Biochemist: The target is the PilZ domain of aq_1583, an uncharacterized Aquifex aeolicus protein: RRRTVRVEPDPANPVVVELKVDSYSIKTKAKDISETGVGVILEKDKPESAEVIDIIQKNPNSWFDLYVHLPKHGTAHAKGRVRNLSIEEEGIYIRIGFEAEYSKEDREKVRRYVFE

The starting nanobody, numbered sequentially along its chain, is: EVQLVESGGGVVQPGGSLRLSCAASGFTFSGNTDYWYRQAAGIERELIASILPGDITSYVDSVKGRFTISRDNSENTMYLQMNSLRAEDTGLYYCARRDLNVVGNTIPIGETKYYWGQGTLVTVSS

Folding the sequences together gives this model.
């Protein structure tokens, strides 16, 4: 827990996450982000949320493409795997862990956003 | 033993309404996902509505605005309210439940079990 710093993006300058799950492409705002992953909420009124959650739950070891649009720091691409799901009022919170070996350039973008 | 039993099917005119129920017996699956499927003659079974933990709902386009999935966890019963019924809604309706093994607010990642009902027939004809 002391190894990873999580930050919550400023709502005025959101981090936008594109999550690619099978044929679905979900674009949402990060609730939190760290060097090793990102947390997003799939909102309960979005038509594809239930299908995407079901696919994730059925494929617990699958890696999904993520595009993380960081204000002032560009877009990082990584594969992500779901670490956990939580029920929240606005929807389902998903914590997604990045693959350890995603590109140095992309890792540096995320690191700079989190620490700078 | 966990069982799912559908009821409420019948014959109805186009434009009419029906309410289907799915009673679960055995033990309560707190935080489970419940589903309604339907199967018309000669067609593969089709998922039409889902209700996830937190009562997050999803519908296929052909039923949006006409059908409403809901549930009462205290009675371990799920419902499908079907309004503005059309002839193409005719079919055998199944409920299904996926046990997610929720702990507090956390849904663990892993394999889950599905349970299926035997179906209730809905016929929409003039």
């Amino acid at each position: 827990r002391r190894r990873t710093v999580r930050v919550e993006p400023d709502p005025a300058n959101p981090v936008v996450v594109e999550l690619k799950v099978d044929s679905y492409s979900i674009k949402t705002k990060a609730k939190d982000i760290s060097e090793t992953g990102v947390g997003v909420i799939l909102e309960k009124d979005k038509p594809e949320s239930a299908e995407v959650i079901d696919i994730i739950q059925k494929n617990p070891n699958s890696w999904f493409d993520l595009y993380v649009h960081l204000p002032k720091h560009g877009t990082a691409h990584a594969k992500g795997r779901v670490r956990n799901l939580s029920i929240e009022e606005e929807g389902i919170y998903i914590r997604i862990g990045f693959e350890a070996e995603y590109s140095k350039e992309d890792r540096e973008k995320v690191r700079r956003y989190v620490f700078e | 033993e966990v069982q799912l039993v559908e009821s409420g099917g019948g014959v109805v005119q186009p434009g009419g309404s029906l309410r289907l129920s799915c009673a679960a017996s055995g033990f309560t699956f707190s935080g489970n996902t419940d589903y309604w499927y339907r199967q018309a003659a000669g067609i593969e079974r089709e998922l039409i509505a889902s209700i996830l933990p937190g009562d997050i709902t999803s519908y296929v386009d052909s039923v949006k605005g006409r059908f409403t999935i809901s549930r009462d966890n205290s009675e371990n019963t799920m419902y499908l309210q079907m309004n503005s019924l059309r002839a193409e809604d005719t079919g055998l309706y199944y409920c299904a439940r996926r046990d997610l093994n929720v702990v507090g607010n956390t849904i663990p990642i892993g394999e889950t079990k599905y349970y299926w009902g035997q179906g209730t027939l809905v016929t929409v004809s003039s």

Where do they meet?

Structural biologist: Mainly along the target's loop and helix from K44 to P60 and its strand from V82 to E88. The binder's Y35 and R98 engage target D54, while CDR3 pairs with the strand's backbone. All structures and outcomes here are computed, so real binding may differ.

Biochemist: How does P53M/S58A/T106I/I109L change predicted affinity?

Structural biologist: It probably lowers it. In the parent sequence, our best so far, P53 rests on target I87, and I109 on target P60, V82 and L85. The variant has no reliable pose, so no single substitution can be blamed.

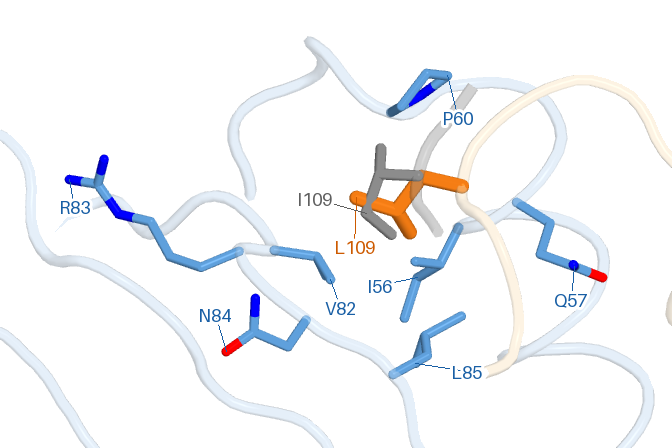
I109L, old side chain gray and new orange, with target P60, V82 and L85 in blue. The close-ups each come from a single predicted structure, whose polar contacts are dashed; the discussion ignores those that don't recur across predictions.

Biochemist: Is T112Y expected to impair binding?

Structural biologist: Yes, predicted binding is impaired. T112 in CDR3 has no steady target contact, and the variant cannot be placed confidently, leaving the loss unexplained.

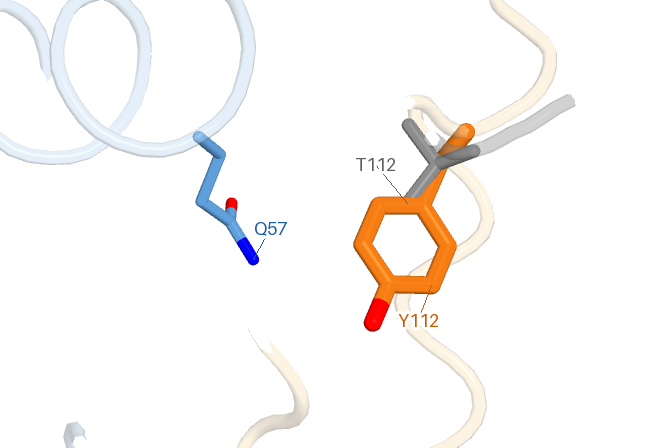
T112Y with target Q57.

Biochemist: Would swapping the parent sequence for P53M/G54L/I107W/I109L improve our hit?

Structural biologist: No, a large predicted setback. Binder I107 pairs with target L85 and packs against target I87. Tryptophan may be too bulky there, but the pose is uncertain and the other substitutions could contribute.

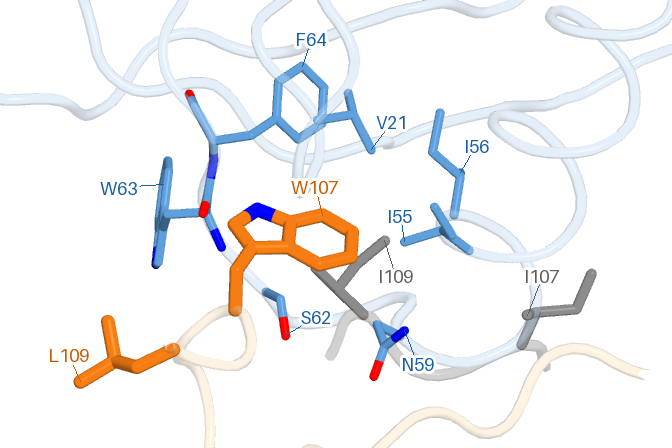
I107W/I109L, old binder overlaid on the new pose, with target I55, W63 and F64.

Biochemist: Does L52I/R98K/I107Y/G110H make this a weaker binder in the model?

Structural biologist: Yes, it is predicted to be much weaker, with no dependable pose. These substitutions alter both hydrophobic packing residues and the arginine that forms a salt bridge with target D54.

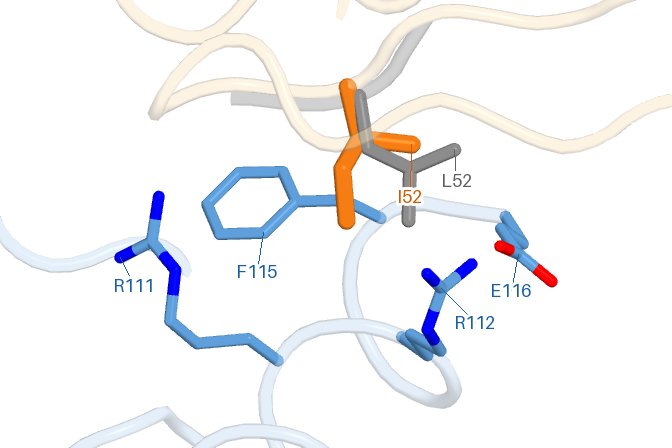
L52I, old binder overlaid on the new pose, with target R111, R112 and F115.

Biochemist: Does S58A outperform the parent sequence?

Structural biologist: No, they are predicted to perform alike. This CDR2 position trades a hydrogen bond to target P47's backbone for packing on target A50 and E51, perhaps an even exchange.

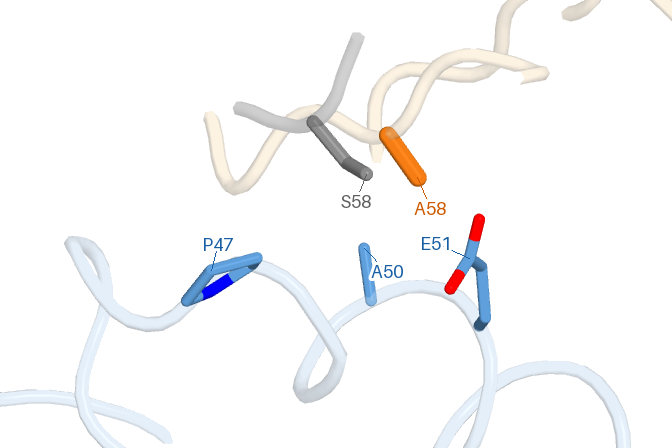
S58A with target P47, A50 and E51.

Biochemist: True or false: with L52Y/S58V/I107V/I109M, predicted binding falls below the parent sequence's.

Structural biologist: False; it should bind about as well. The pose shifts, and binder Y52 and Y35 hydrogen-bond to target E51. Binder V107 keeps the backbone pairing and M109 still covers target V82 and L85, suggesting the strand accepts similar hydrophobic side chains.

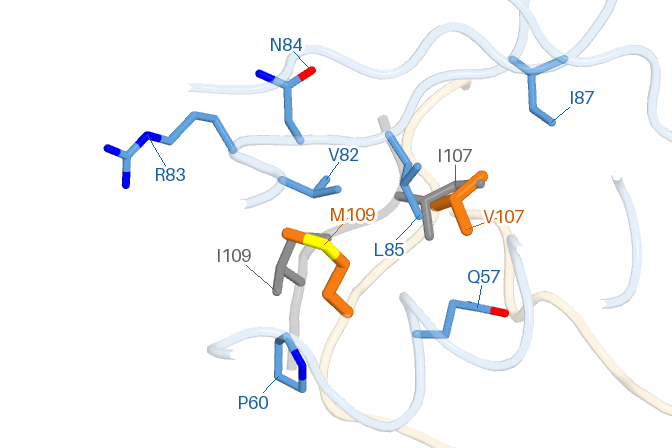
I107V/I109M with target V82, L85 and I87.

Biochemist: How does N32S/G54R/N101D/Y114L change predicted affinity?

Structural biologist: It probably lowers it. Binder R54 reaches the backbone of target E88 and E89, but R98 loses its salt bridge and I109 leaves target P60. Those losses may outweigh the new hydrogen bonds.

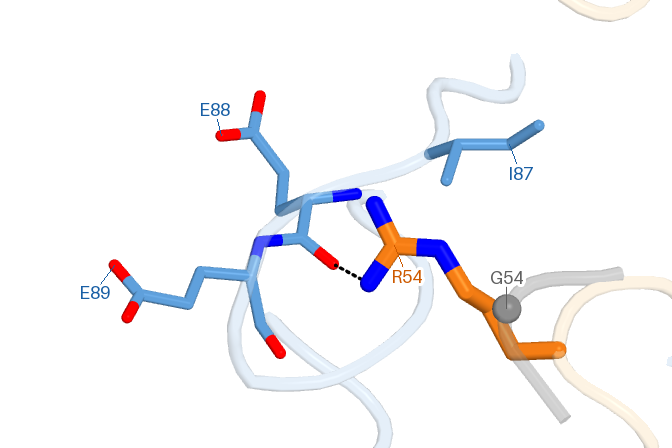
G54R with target I87, E88 and E89.

Biochemist: Is G54R/T57I/N101D/Y114L expected to impair binding?

Structural biologist: Yes, modelled binding suffers, and the pose is unresolved. The replaced residues at most graze the target. The overlap with the previous round casts suspicion on the shared substitutions without isolating one.

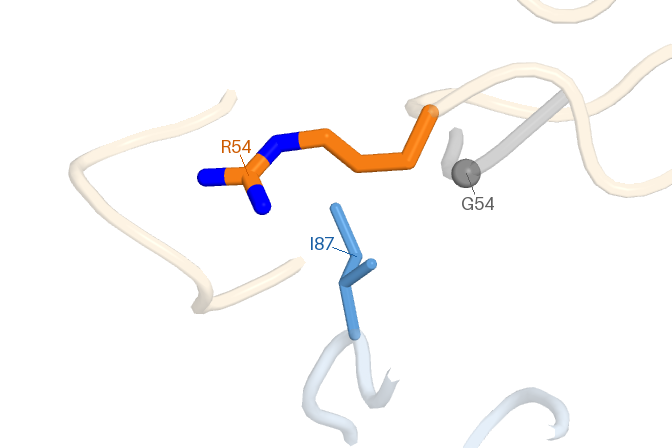
G54R with target I87.

Biochemist: Would switching to I56D/Y59L/P108I/T112Y improve our hit?

Structural biologist: Yes, a predicted improvement, and it becomes the parent sequence. In a shifted pose, binder Y112 hydrogen-bonds to target D54 and lies against target Q57, which also bonds to binder I108's backbone. Binder D56 gives up isoleucine's packing and sits near the like-charged target E51, while binder F29 takes over target K44 and I92. T112Y fares worse alone, so context appears to matter.

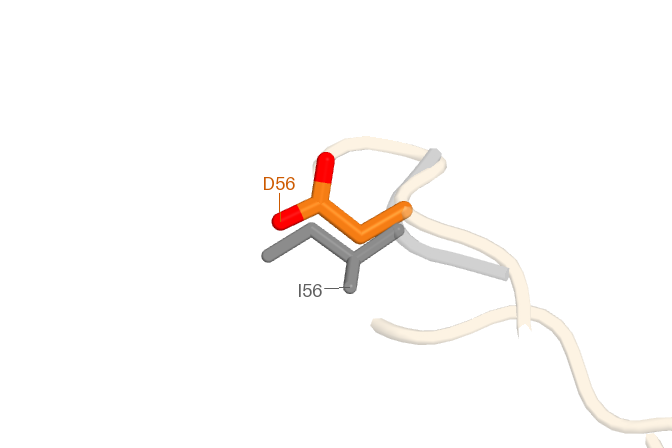
I56D, old binder overlaid on the new pose, with no target residue close enough to draw.

Biochemist: Does F29I/S30D/P53H/R98Q make this a weaker binder in the model?

Structural biologist: Yes, much weaker by prediction, with no trustworthy pose. It removes F29's aromatic ring, alters S30, which bonds to target K44's backbone, and neutralizes the charge paired with target D54. Any of these could matter.

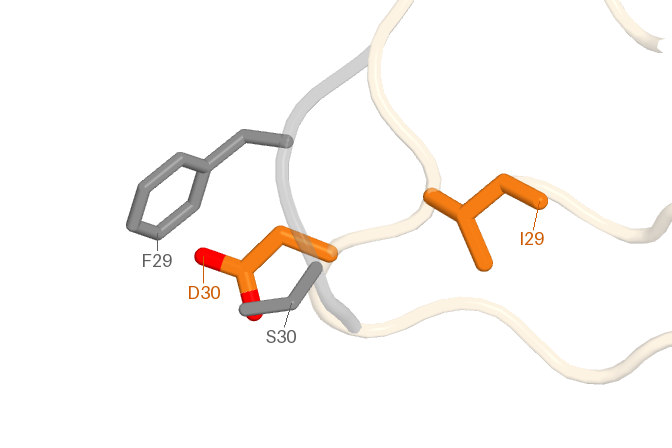
F29I/S30D, old binder overlaid on the new pose, with no target residue close enough to draw.

Biochemist: Does T33I/S58A/K113Y/Y114E outperform the parent sequence?

Structural biologist: Yes, by a wide predicted margin, and it is carried forward. None of these positions has a steady contact beforehand. After another pose shift, I33 packs against target I53, A58 nestles against target D45, K46 and P47, and E114 forms a salt bridge with target K58, though near the acidic target D54. Binder Y113 remains unengaged. The credit belongs to the set.

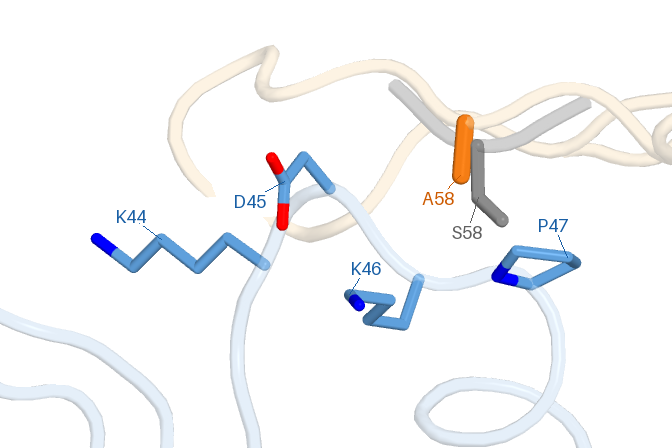
S58A, old binder overlaid on the new pose, with target D45, K46 and P47.

Biochemist: True or false: with D56I/A58S/E111D/Y112S, predicted binding falls below the parent sequence's.

Structural biologist: False; it should bind about as well, and the parent sequence stays. Binder I56 loses the salt bridge to target K44 but packs there, while S58 and S112 touch less of the target. New packing by binder P53 and R98 may compensate.

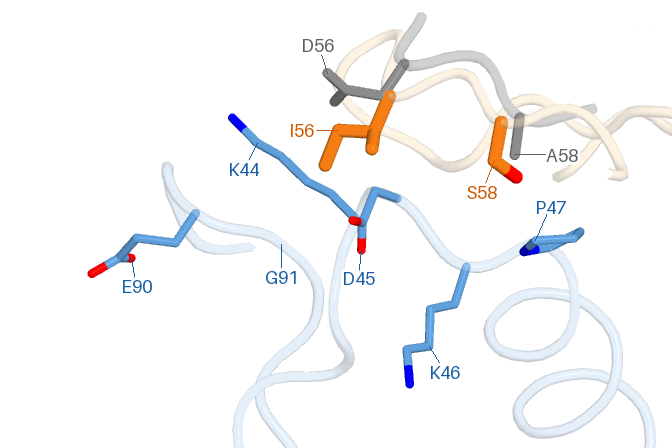
D56I/A58S with target K44, P47 and G91.

Biochemist: How does L52W change predicted affinity?

Structural biologist: It probably leaves it unchanged, so it is not kept. Tryptophan adds a hydrogen bond to target K44's backbone and reaches target S49 and I92, but binder I33 and P53 lose their packing. A larger local footprint need not give a net gain.

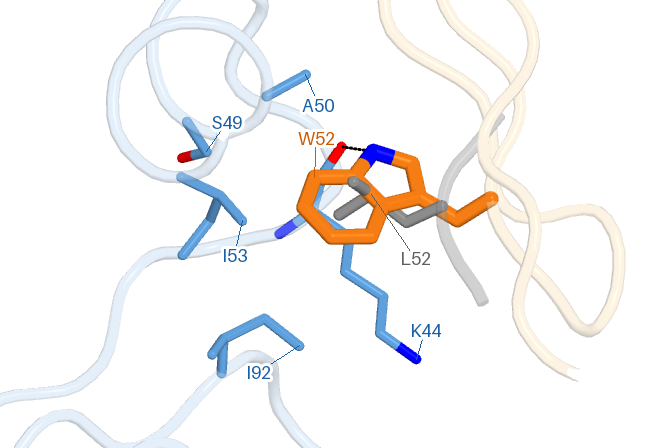
L52W with target K44, S49, A50 and I92.

Biochemist: Is N101D expected to impair binding?

Structural biologist: No, it improves predicted binding and joins the parent sequence. Neither residue at this CDR3 position steadily touches the target, so the effect looks indirect. Binder Y35 gains hydrogen bonds to target D54 and the backbone of target E51, and binder E114 no longer crowds target D54. Earlier sets containing N101D fare worse, so a set's result says little about each member.

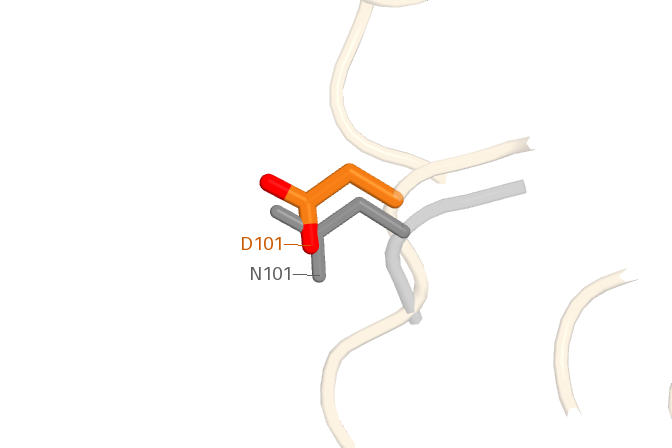
N101D, with no target residue close enough to draw.

Biochemist: Would switching to D56I/L59Y/I108P/Y112T improve our hit?

Structural biologist: No, a large predicted setback, leaving no reliable pose. These reversions remove the charge paired with target K44 and the ring lying across target D54, Q57 and K58. Proline also lacks a backbone NH, which might disrupt I108's bond to target Q57. Since D56I and Y112S are tolerated in an earlier set, neither the charge nor the ring is clearly essential.

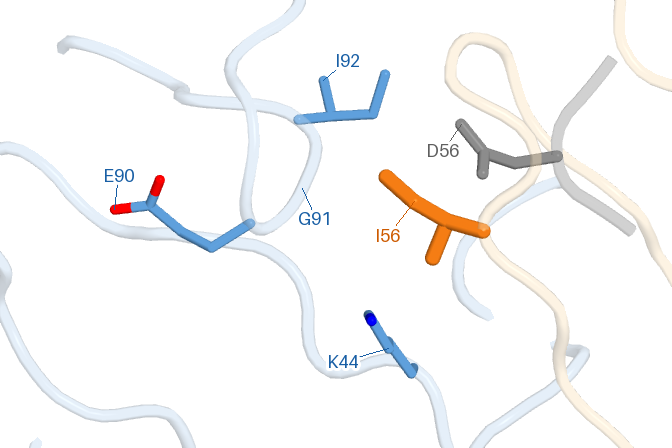
D56I with target K44, G91 and I92.

Biochemist: Does A58S make this a weaker binder in the model?

Structural biologist: Yes, it is predicted to be far weaker. Serine touches the same target residues as alanine, but binder Y35 loses its hydrogen bonds to target E51 and D54. The exchange is neutral in the starting sequence and in an earlier set, so alanine may matter for seating this particular interface.

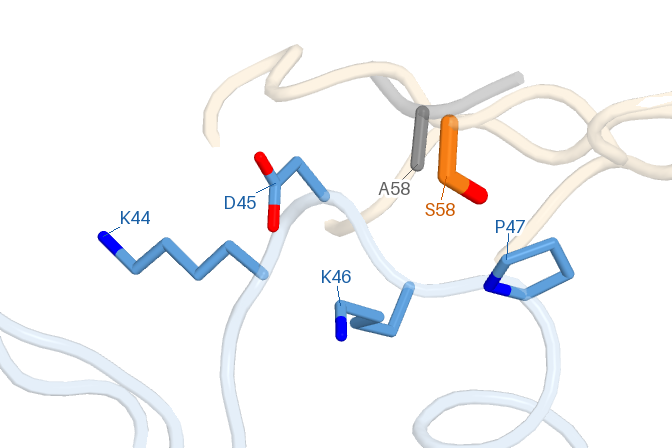
A58S with target D45, K46 and P47.

Biochemist: Does Y35R/S50M/L59W/I107R outperform the parent sequence?

Structural biologist: No, it is predicted to underperform badly, and its placement is uncertain. Binder Y35 lies against the target's helix and I107 among target I53, L85 and I87. Charged arginines plausibly suit neither spot, although neither substitution is isolated.

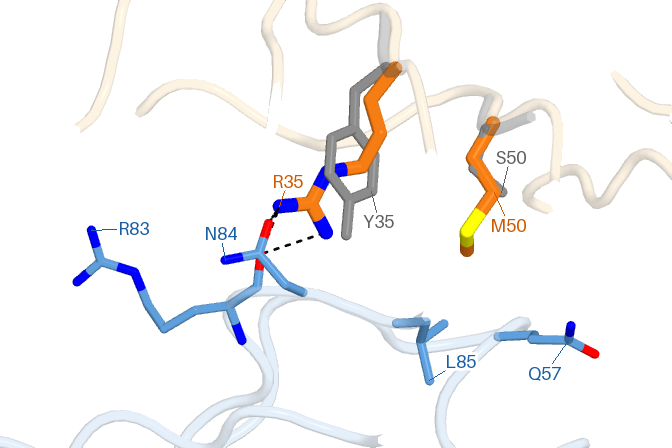
Y35R/S50M, old binder overlaid on the new pose, with target Q57, R83 and L85.

Biochemist: Which design comes out best?

Structural biologist: The one combining I56D/Y59L/P108I/T112Y, T33I/S58A/K113Y/Y114E and N101D. It has a confidently modelled interface and is predicted to bind far better than the start: EVQLVESGGGVVQPGGSLRLSCAASGFTFSGNIDYWYRQAAGIERELIASILPGDDTALVDSVKGRFTISRDNSENTMYLQMNSLRAEDTGLYYCARRDLDVVGNTIIIGEYYEYWGQGTLVTVSS

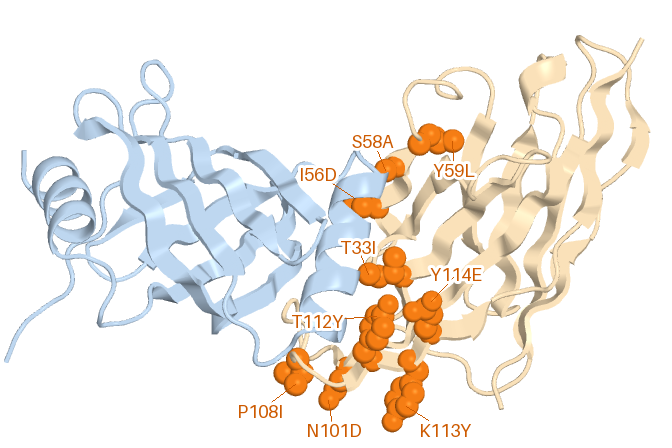
The final complex, target pale blue and binder pale orange, with substituted side chains as orange spheres.

Biochemist: So what does this target want from a binder?

Structural biologist: Along the strand, the predictions favor backbone pairing through binder N105 and I107, with moderately sized hydrophobic side chains at 107 and 109 covering target V82, L85 and I87. Along the helix, they favor binder Y35 for packing and hydrogen bonding, I33 against target I53, and Y112 across target Q57 and K58.

Complementary charges complete the preferred design: binder R98, D56 and E114 face target D54, K44 and K58, respectively, though D56 appears replaceable. In this setting, single substitutions support a small, nonpolar alanine at binder position 58 and, indirectly, aspartate at 101.

The predictions disfavor serine at 58 in the final interface. More tentatively, because the evidence comes from combined substitutions, they argue against aromatic or charged residues at binder position 107, large residues at 53 and 54, and replacing Y35 or R98.